User: My target is the TRAM domain of the ribosomal protein uS12 methylthiotransferase RimO from Acidothermus cellulolyticus: RARLGETVDVLIDGVDDDRPDACYGYTEVQAVDVDGVTVLRDCSAARGALVRAEIVEIDGVDFLAAPVT

The starting nanobody is: EVQLLESGGGEVQPGGSLRLSCAASGFTFSDHHMSWYRQAPGKQREWVSTINSLGGAKYAESVKGRFTISRDNAKNTLYLQMSSLRAEDTAVYYCAKYELIRDPGRRRPTPLLYWGQGTLVTVKP

Predicted starting complex, target first:
Amino acid sequence: RARLGETVDVLIDGVDDDRPDACYGYTEVQAVDVDGVTVLRDCSAARGALVRAEIVEIDGVDFLAAPVT
Amino acid sequence: EVQLLESGGGEVQPGGSLRLSCAASGFTFSDHHMSWYRQAPGKQREWVSTINSLGGAKYAESVKGRFTISRDNAKNTLYLQMSSLRAEDTAVYYCAKYELIRDPGRRRPTPLLYWGQGTLVTVKP
């Protein structure tokens, strides 16, 4: 399971229309439509991209992540 | 209600130092990562630094080695120690917090970025 500070791969599923500088997606431990989502801040990657990111917050079943450069 | 109030800005000479503070309220400060952003006149707001709830810190390349982010969870306060200041560091500095908002009827949370009013740092030419 993902932990705070871990670097994970996030499969990008889309952008948030209300926050165009954020993406949402899933890590390998999150099942689509069953588990939570990962919100990736400072992100402009396209759907289907695999982005390495650090988990910066855990909010219930959802993760908030920041891209690793 | 989330409230963020930055302070500590001012005028300094090149090579000088300043310490910025951000007083936070309206949320459990110790549970959340916090960030500094800045905006120079005529430019887009840019990320400066982030500290997670365990104290892990990251920095933009342009400030690495010169700026130090820290937090005091007992005082609900975020800090940015700035050293070796340069003219290009002139900007309004903002304390920022991301929050995930769940609306009824939506499966996915909406990210919301809270900003303070900002504090001006001017590095004289």

How does it sit?

Reply: The structures and the direction of each binding change are computed, with no measurement to confirm them. Numbering runs sequentially along each chain, without an antibody scheme.

The binder's His32 and His33 in CDR1 hydrogen-bond to target Glu57, while its Tyr37, Thr50 and Tyr98 gather around target Arg41. CDR3 covers target Val37 and Val39, and its Arg102 and Arg107 form salt bridges with target Asp62 and Asp33, respectively. This design is the initial template, the running best against which each variant is compared.

User: Tell me whether the binder's p.Leu112Tyr variant gains or loses affinity.

Reply: Neither; predicted affinity is about the same, so the template stays. Leu112 in CDR3 only grazes target Arg19, and tyrosine finds no lasting contact.

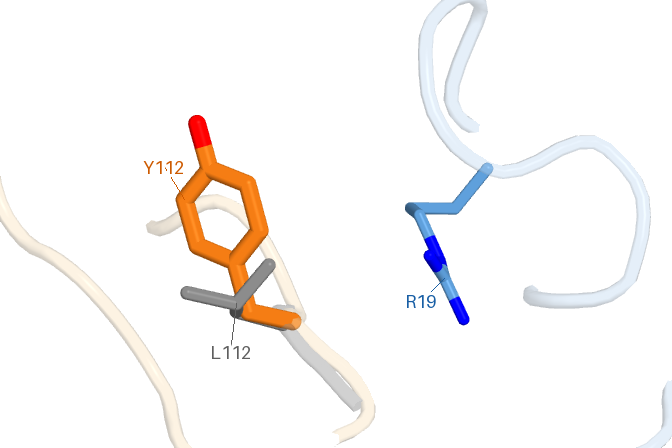
The p.Leu112Tyr replacement near target Arg19, with the old side chain gray, the new one orange and the target blue. Only one of the repeated predictions is pictured each time, with dashes for its possible hydrogen bonds; a bond that most other predictions lack is treated as absent in the text.

User: Does p.Arg102Trp impair binding?

Reply: Yes, predicted binding is severely impaired, and the variant has no reliable placement. Tryptophan is bulky and neutral, so it cannot reproduce the salt bridge to target Asp62, which probably contributes.

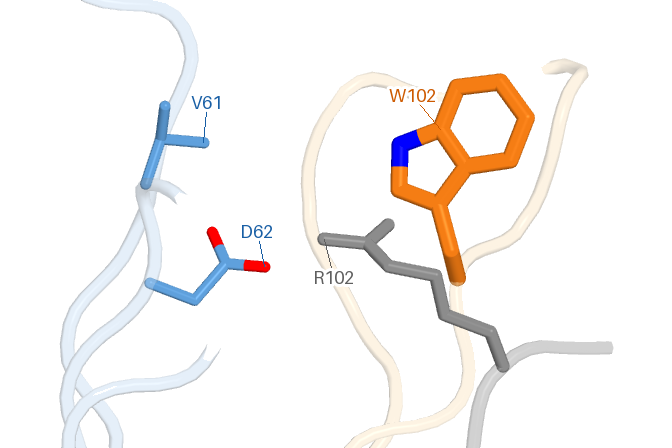
The p.Arg102Trp replacement with target Val61 and Asp62.

User: Does p.Ser53Met leave affinity intact?

Reply: No, predicted affinity drops sharply. Ser53 in CDR2 just brushes target Leu4, so lost contacts hardly explain it. The longer methionine may not fit, but its pose is too uncertain to tell.

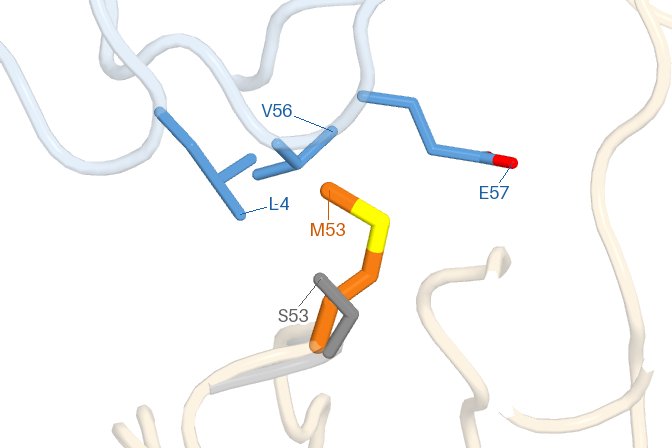
The p.Ser53Met variant laid onto the template's pose, with target Leu4, Val56 and Glu57.

User: Hypothetically, would p.Arg107Asn/p.Leu112Asp/p.Leu113Ile make binding worse or better?

Reply: Far worse, by prediction, with no dependable pose. Asparagine removes the charge that pairs with target Asp33, whereas both leucines only skim target Arg19. The salt bridge is a plausible cause, but no replacement is isolated here.

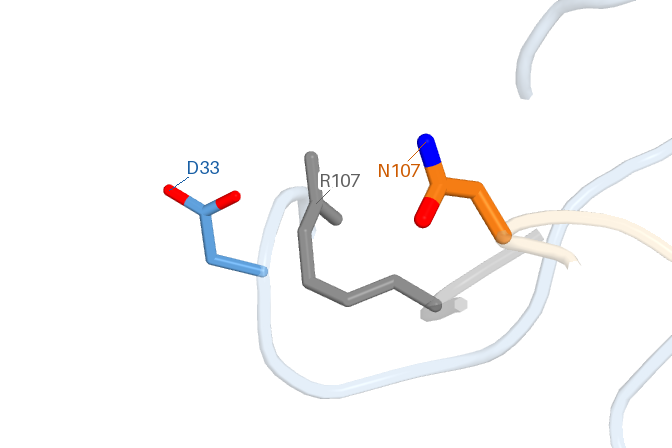
The p.Arg107Asn replacement with target Asp33.

User: Does p.Lys58Tyr/p.Tyr98Asn/p.Arg108Val leave binding unchanged?

Reply: No, predicted binding falls steeply and the placement becomes uncertain. In the template, Lys58 scarcely reaches target Glu54, Tyr98 rests against target Arg41, and Arg108 lies against and hydrogen-bonds to target Tyr24. Shorter side chains at 98 and 108 may lose that reach, though their effects cannot be separated.

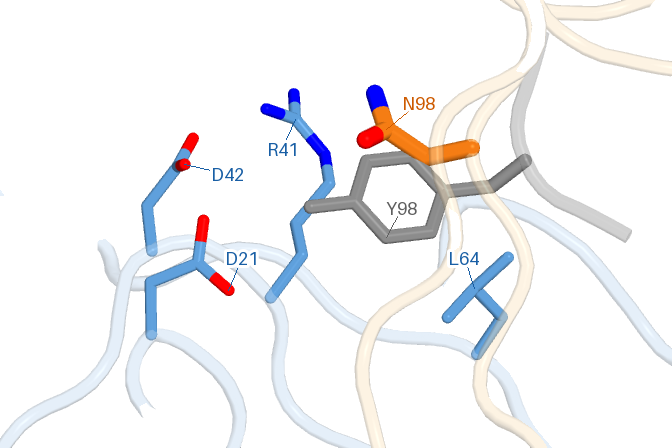
The p.Tyr98Asn replacement laid onto the template's pose, with target Asp21, Arg41, Asp42 and Leu64.

User: Does p.Leu54Ile/p.Lys58Gly/p.Tyr98Leu gain or lose affinity?

Reply: It loses a great deal of predicted affinity and has no convincing pose. It reshapes the side chain against target Leu4, puts a flexible glycine in CDR2 and removes the ring beside target Arg41. Both variants lacking Tyr98 fare badly, but both also change binder position 58 and another residue.

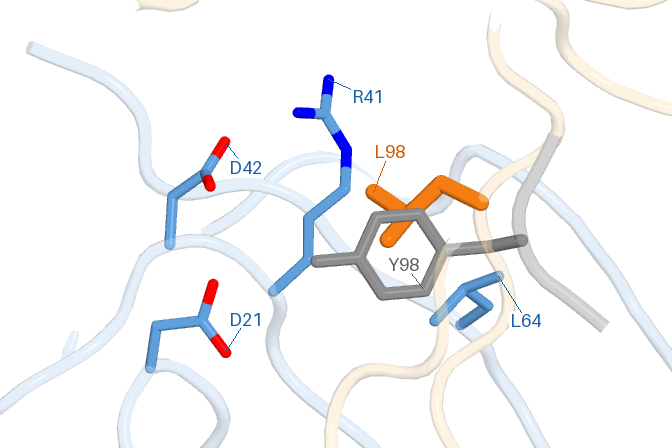
The p.Tyr98Leu replacement laid onto the template's pose, with target Asp21, Arg41, Asp42 and Leu64.

User: Does p.Leu100Tyr impair binding?

Reply: Yes, heavily, and the prediction no longer settles on a pose. Leu100 in CDR3 makes a hydrophobic contact with target Val39, where a larger ring with a polar tip may fit poorly.

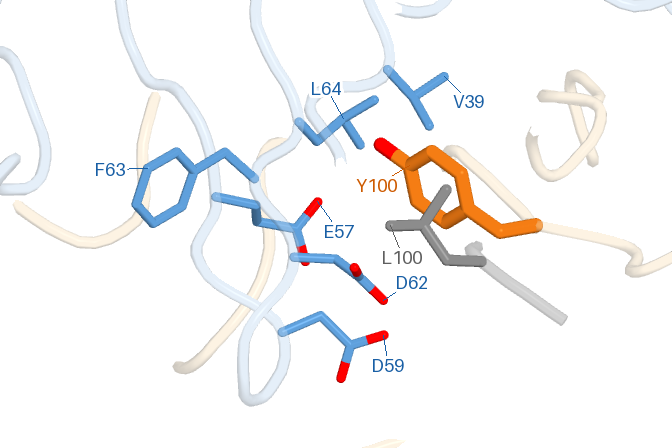
The p.Leu100Tyr variant laid onto the template's pose, with target residues including Val39, Asp62 and Leu64.

User: Does p.Pro111Leu leave affinity intact?

Reply: No, predicted affinity actually increases, and this variant becomes the template. Pro111 in CDR3 touches target Asp16, Arg19, Ala22 and Val39. Leucine keeps the backbone hydrogen bond to target Arg19 and lies against target Arg19, Val39, Arg41 and Leu64. Its longer nonpolar side chain probably covers the strand surface better. Binder Leu113 also settles against target Arg19, although binder Arg45 now brings a like charge near that arginine.

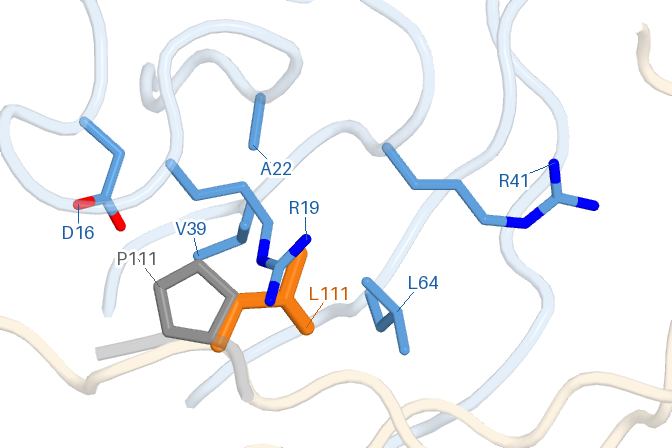
The p.Pro111Leu replacement with target Asp16, Arg19, Ala22, Val39, Arg41 and Leu64.

User: Would p.His33Ser/p.Lys58Arg/p.Leu113Thr make binding worse or better?

Reply: Better, as modelled, so all three replacements enter the template. Arg58 keeps the salt bridge that Lys58 has by now formed with target Glu54 and adds a hydrogen bond to target Thr7. Thr113 hydrogen-bonds to target Arg19, which leucine merely leans on. Ser33 still meets target Val56 and Glu57 but gives up target Arg41 and Leu64. Binder Arg45 leaves target Arg19 and loses a salt bridge to target Asp21. No single replacement can take the credit.

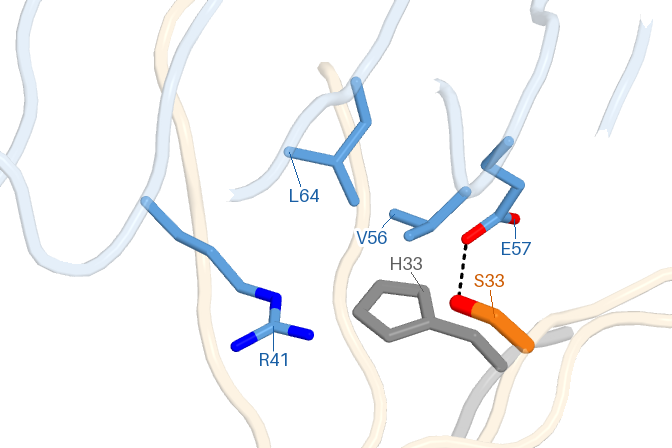
The p.His33Ser replacement with target Arg41, Val56, Glu57 and Leu64.

User: Does p.Ser33His leave binding unchanged?

Reply: No, predicted binding goes up, and histidine returns to the template. Its larger polar ring hydrogen-bonds to both target Arg41 and Glu57 and again reaches target Leu64. Binder Ser35 and Asn52 gain hydrogen bonds to target Arg41 and Glu54, respectively. The preceding gain therefore seems to come from Arg58, Thr113 or both, despite the serine.

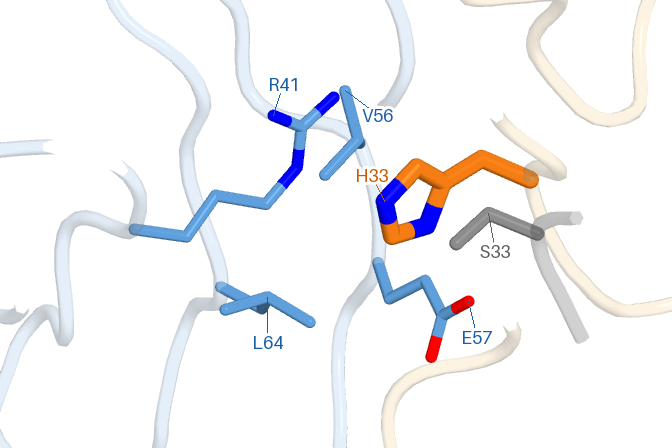
The p.Ser33His replacement with target Arg41, Val56, Glu57 and Leu64.

User: Tell me whether p.His33Asp/p.Thr50Ile/p.Leu54Gln gains or loses affinity.

Reply: Predicted affinity falls greatly, with no trustworthy pose. Aspartate would put a negative charge by target Glu57, isoleucine lacks the hydroxyl for bonding to target Arg41, and glutamine is a more polar neighbour for target Leu4. Any of these could contribute.

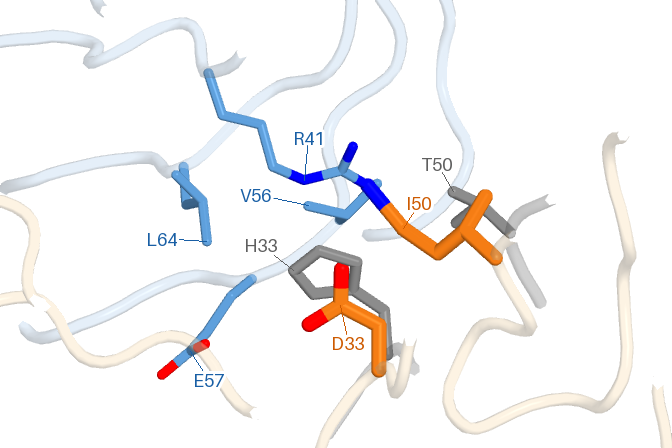
The p.His33Asp/p.Thr50Ile replacements with target Arg41, Val56, Glu57 and Leu64.

User: Does p.His32Lys impair binding?

Reply: No, predicted binding is essentially intact, and the template keeps histidine. Lysine stays against target Glu57 without the hydrogen bond, suggesting that this bond is dispensable.

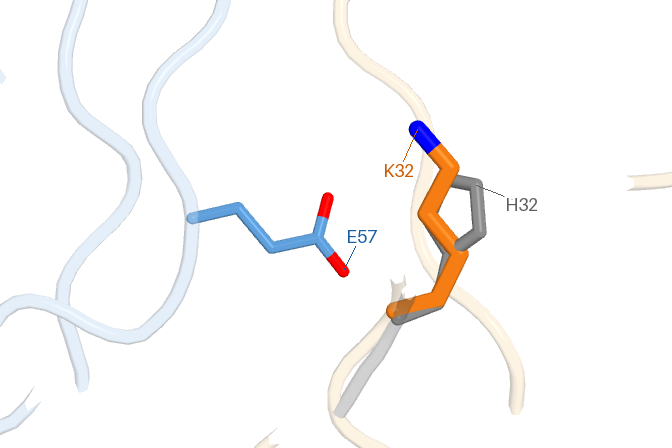
The p.His32Lys replacement with target Glu57.

User: Does p.Thr113Tyr leave affinity intact?

Reply: No, predicted affinity plunges, and the binder cannot be placed with confidence. Threonine hydrogen-bonds to target Arg19, and leucine also fits here in earlier templates, so the aromatic ring may be too bulky.

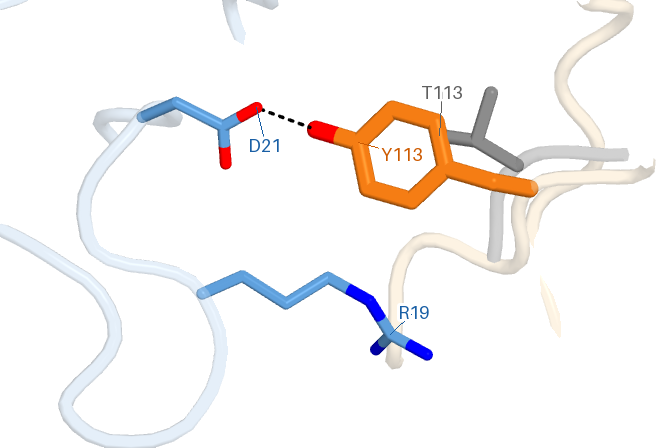
The p.Thr113Tyr replacement with target Arg19 and Asp21.

User: Would p.Leu112Glu make binding worse or better?

Reply: Neither, by prediction, so the template stands. Like leucine, glutamate only grazes target Arg19, forming no salt bridge despite its opposite charge. Binder Arg108 picks up contact with target Val37, to no evident benefit.

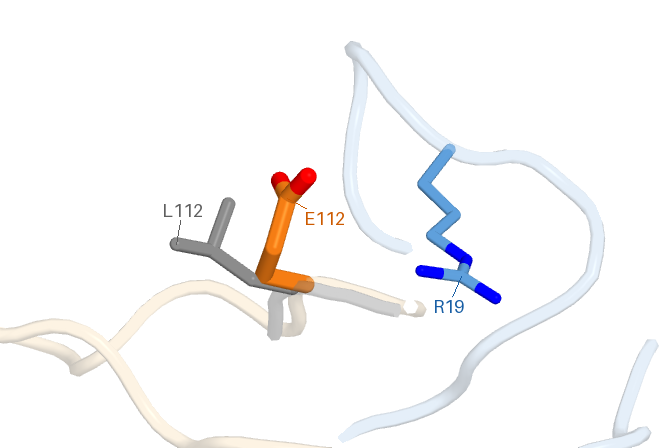
The p.Leu112Glu replacement with target Arg19.

User: Does p.Leu111Pro leave binding unchanged?

Reply: No, predicted binding goes down, so leucine stays. Proline retains the contacts with target Arg19 and Val39 but loses target Arg41 and Leu64. Gains elsewhere, including a salt bridge from binder Arg108 to target Asp13, apparently do not compensate.

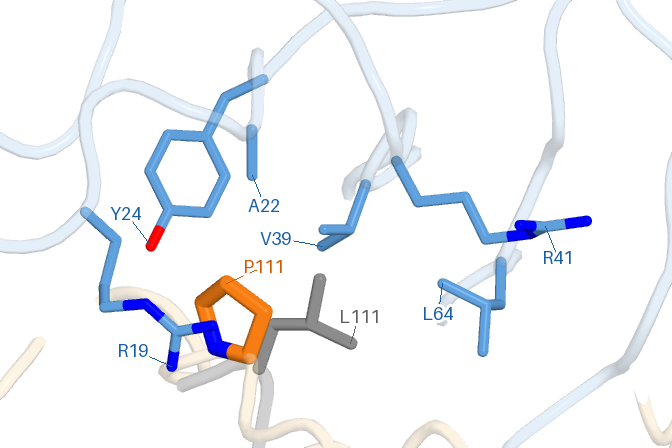
The p.Leu111Pro replacement with target Arg19, Ala22, Tyr24, Val39, Arg41 and Leu64.

User: Does p.His32Arg gain or lose affinity?

Reply: Neither; computed affinity is much the same, and the replacement is not kept. Arginine exchanges histidine's hydrogen bond and close fit with target Glu57 for a salt bridge, seemingly an even trade.

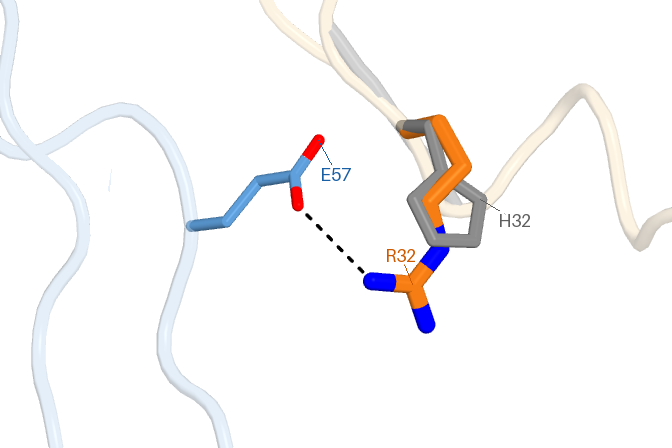
The p.His32Arg replacement with target Glu57.

User: Does p.Arg108Leu impair binding?

Reply: No, predicted binding holds about level, and the template is unchanged. Leucine loses the hydrogen bond to target Tyr24 but lies against that ring and target Val37, so nonpolar contact appears sufficient here.

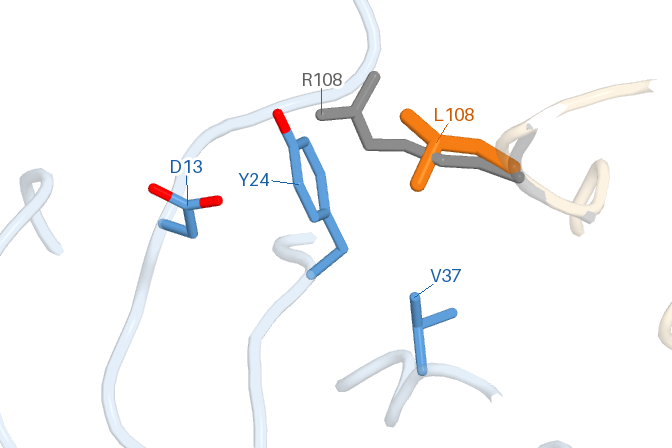
The p.Arg108Leu replacement with target Asp13, Tyr24 and Val37.

User: Which design ranks best overall?

Reply: The template carrying p.Lys58Arg/p.Pro111Leu/p.Leu113Thr, which has a confidently modelled interface and is predicted to bind far better than the start.

Its sequence is: EVQLLESGGGEVQPGGSLRLSCAASGFTFSDHHMSWYRQAPGKQREWVSTINSLGGARYAESVKGRFTISRDNAKNTLYLQMSSLRAEDTAVYYCAKYELIRDPGRRRPTLLTYWGQGTLVTVKP

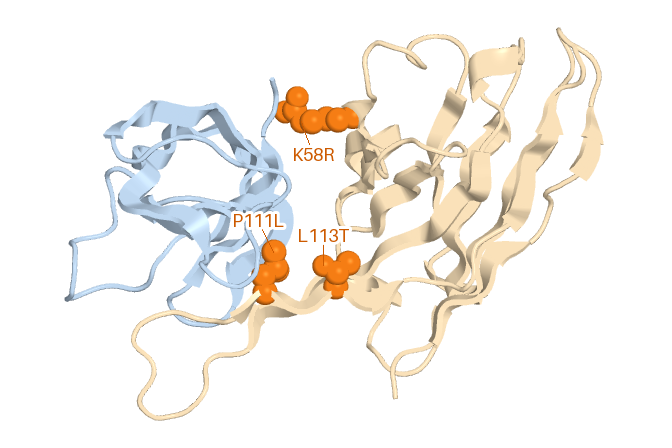
The whole final complex, with the target pale blue, the binder pale orange and the side chains that differ from the start as orange spheres.

User: What does this target want from a binder?

Reply: The predictions favor nonpolar cover surrounded by polar partners. Binder Leu100 and Leu111 cover target Val39 and Leu64, and binder His33 links target Arg41 and Glu57. The binder's Ser35, Tyr37 and Thr50 offer hydrogen bonds to target Arg41 and its Tyr98 offers a ring, though none is varied alone.

They also favor arginines at binder positions 58, 102 and 107, facing target Glu54, Asp62 and Asp33, with the clearest evidence at 102. A small hydrogen-bonding residue at binder position 113 appears to suit target Arg19.

Binder positions 32 and 112 tolerate the single replacements tried, and 108 accepts leucine, all without gain. The predictions disfavor methionine at 53, tryptophan at 102, tyrosine at 100 or 113, and the shorter reach of serine at 33 or proline at 111.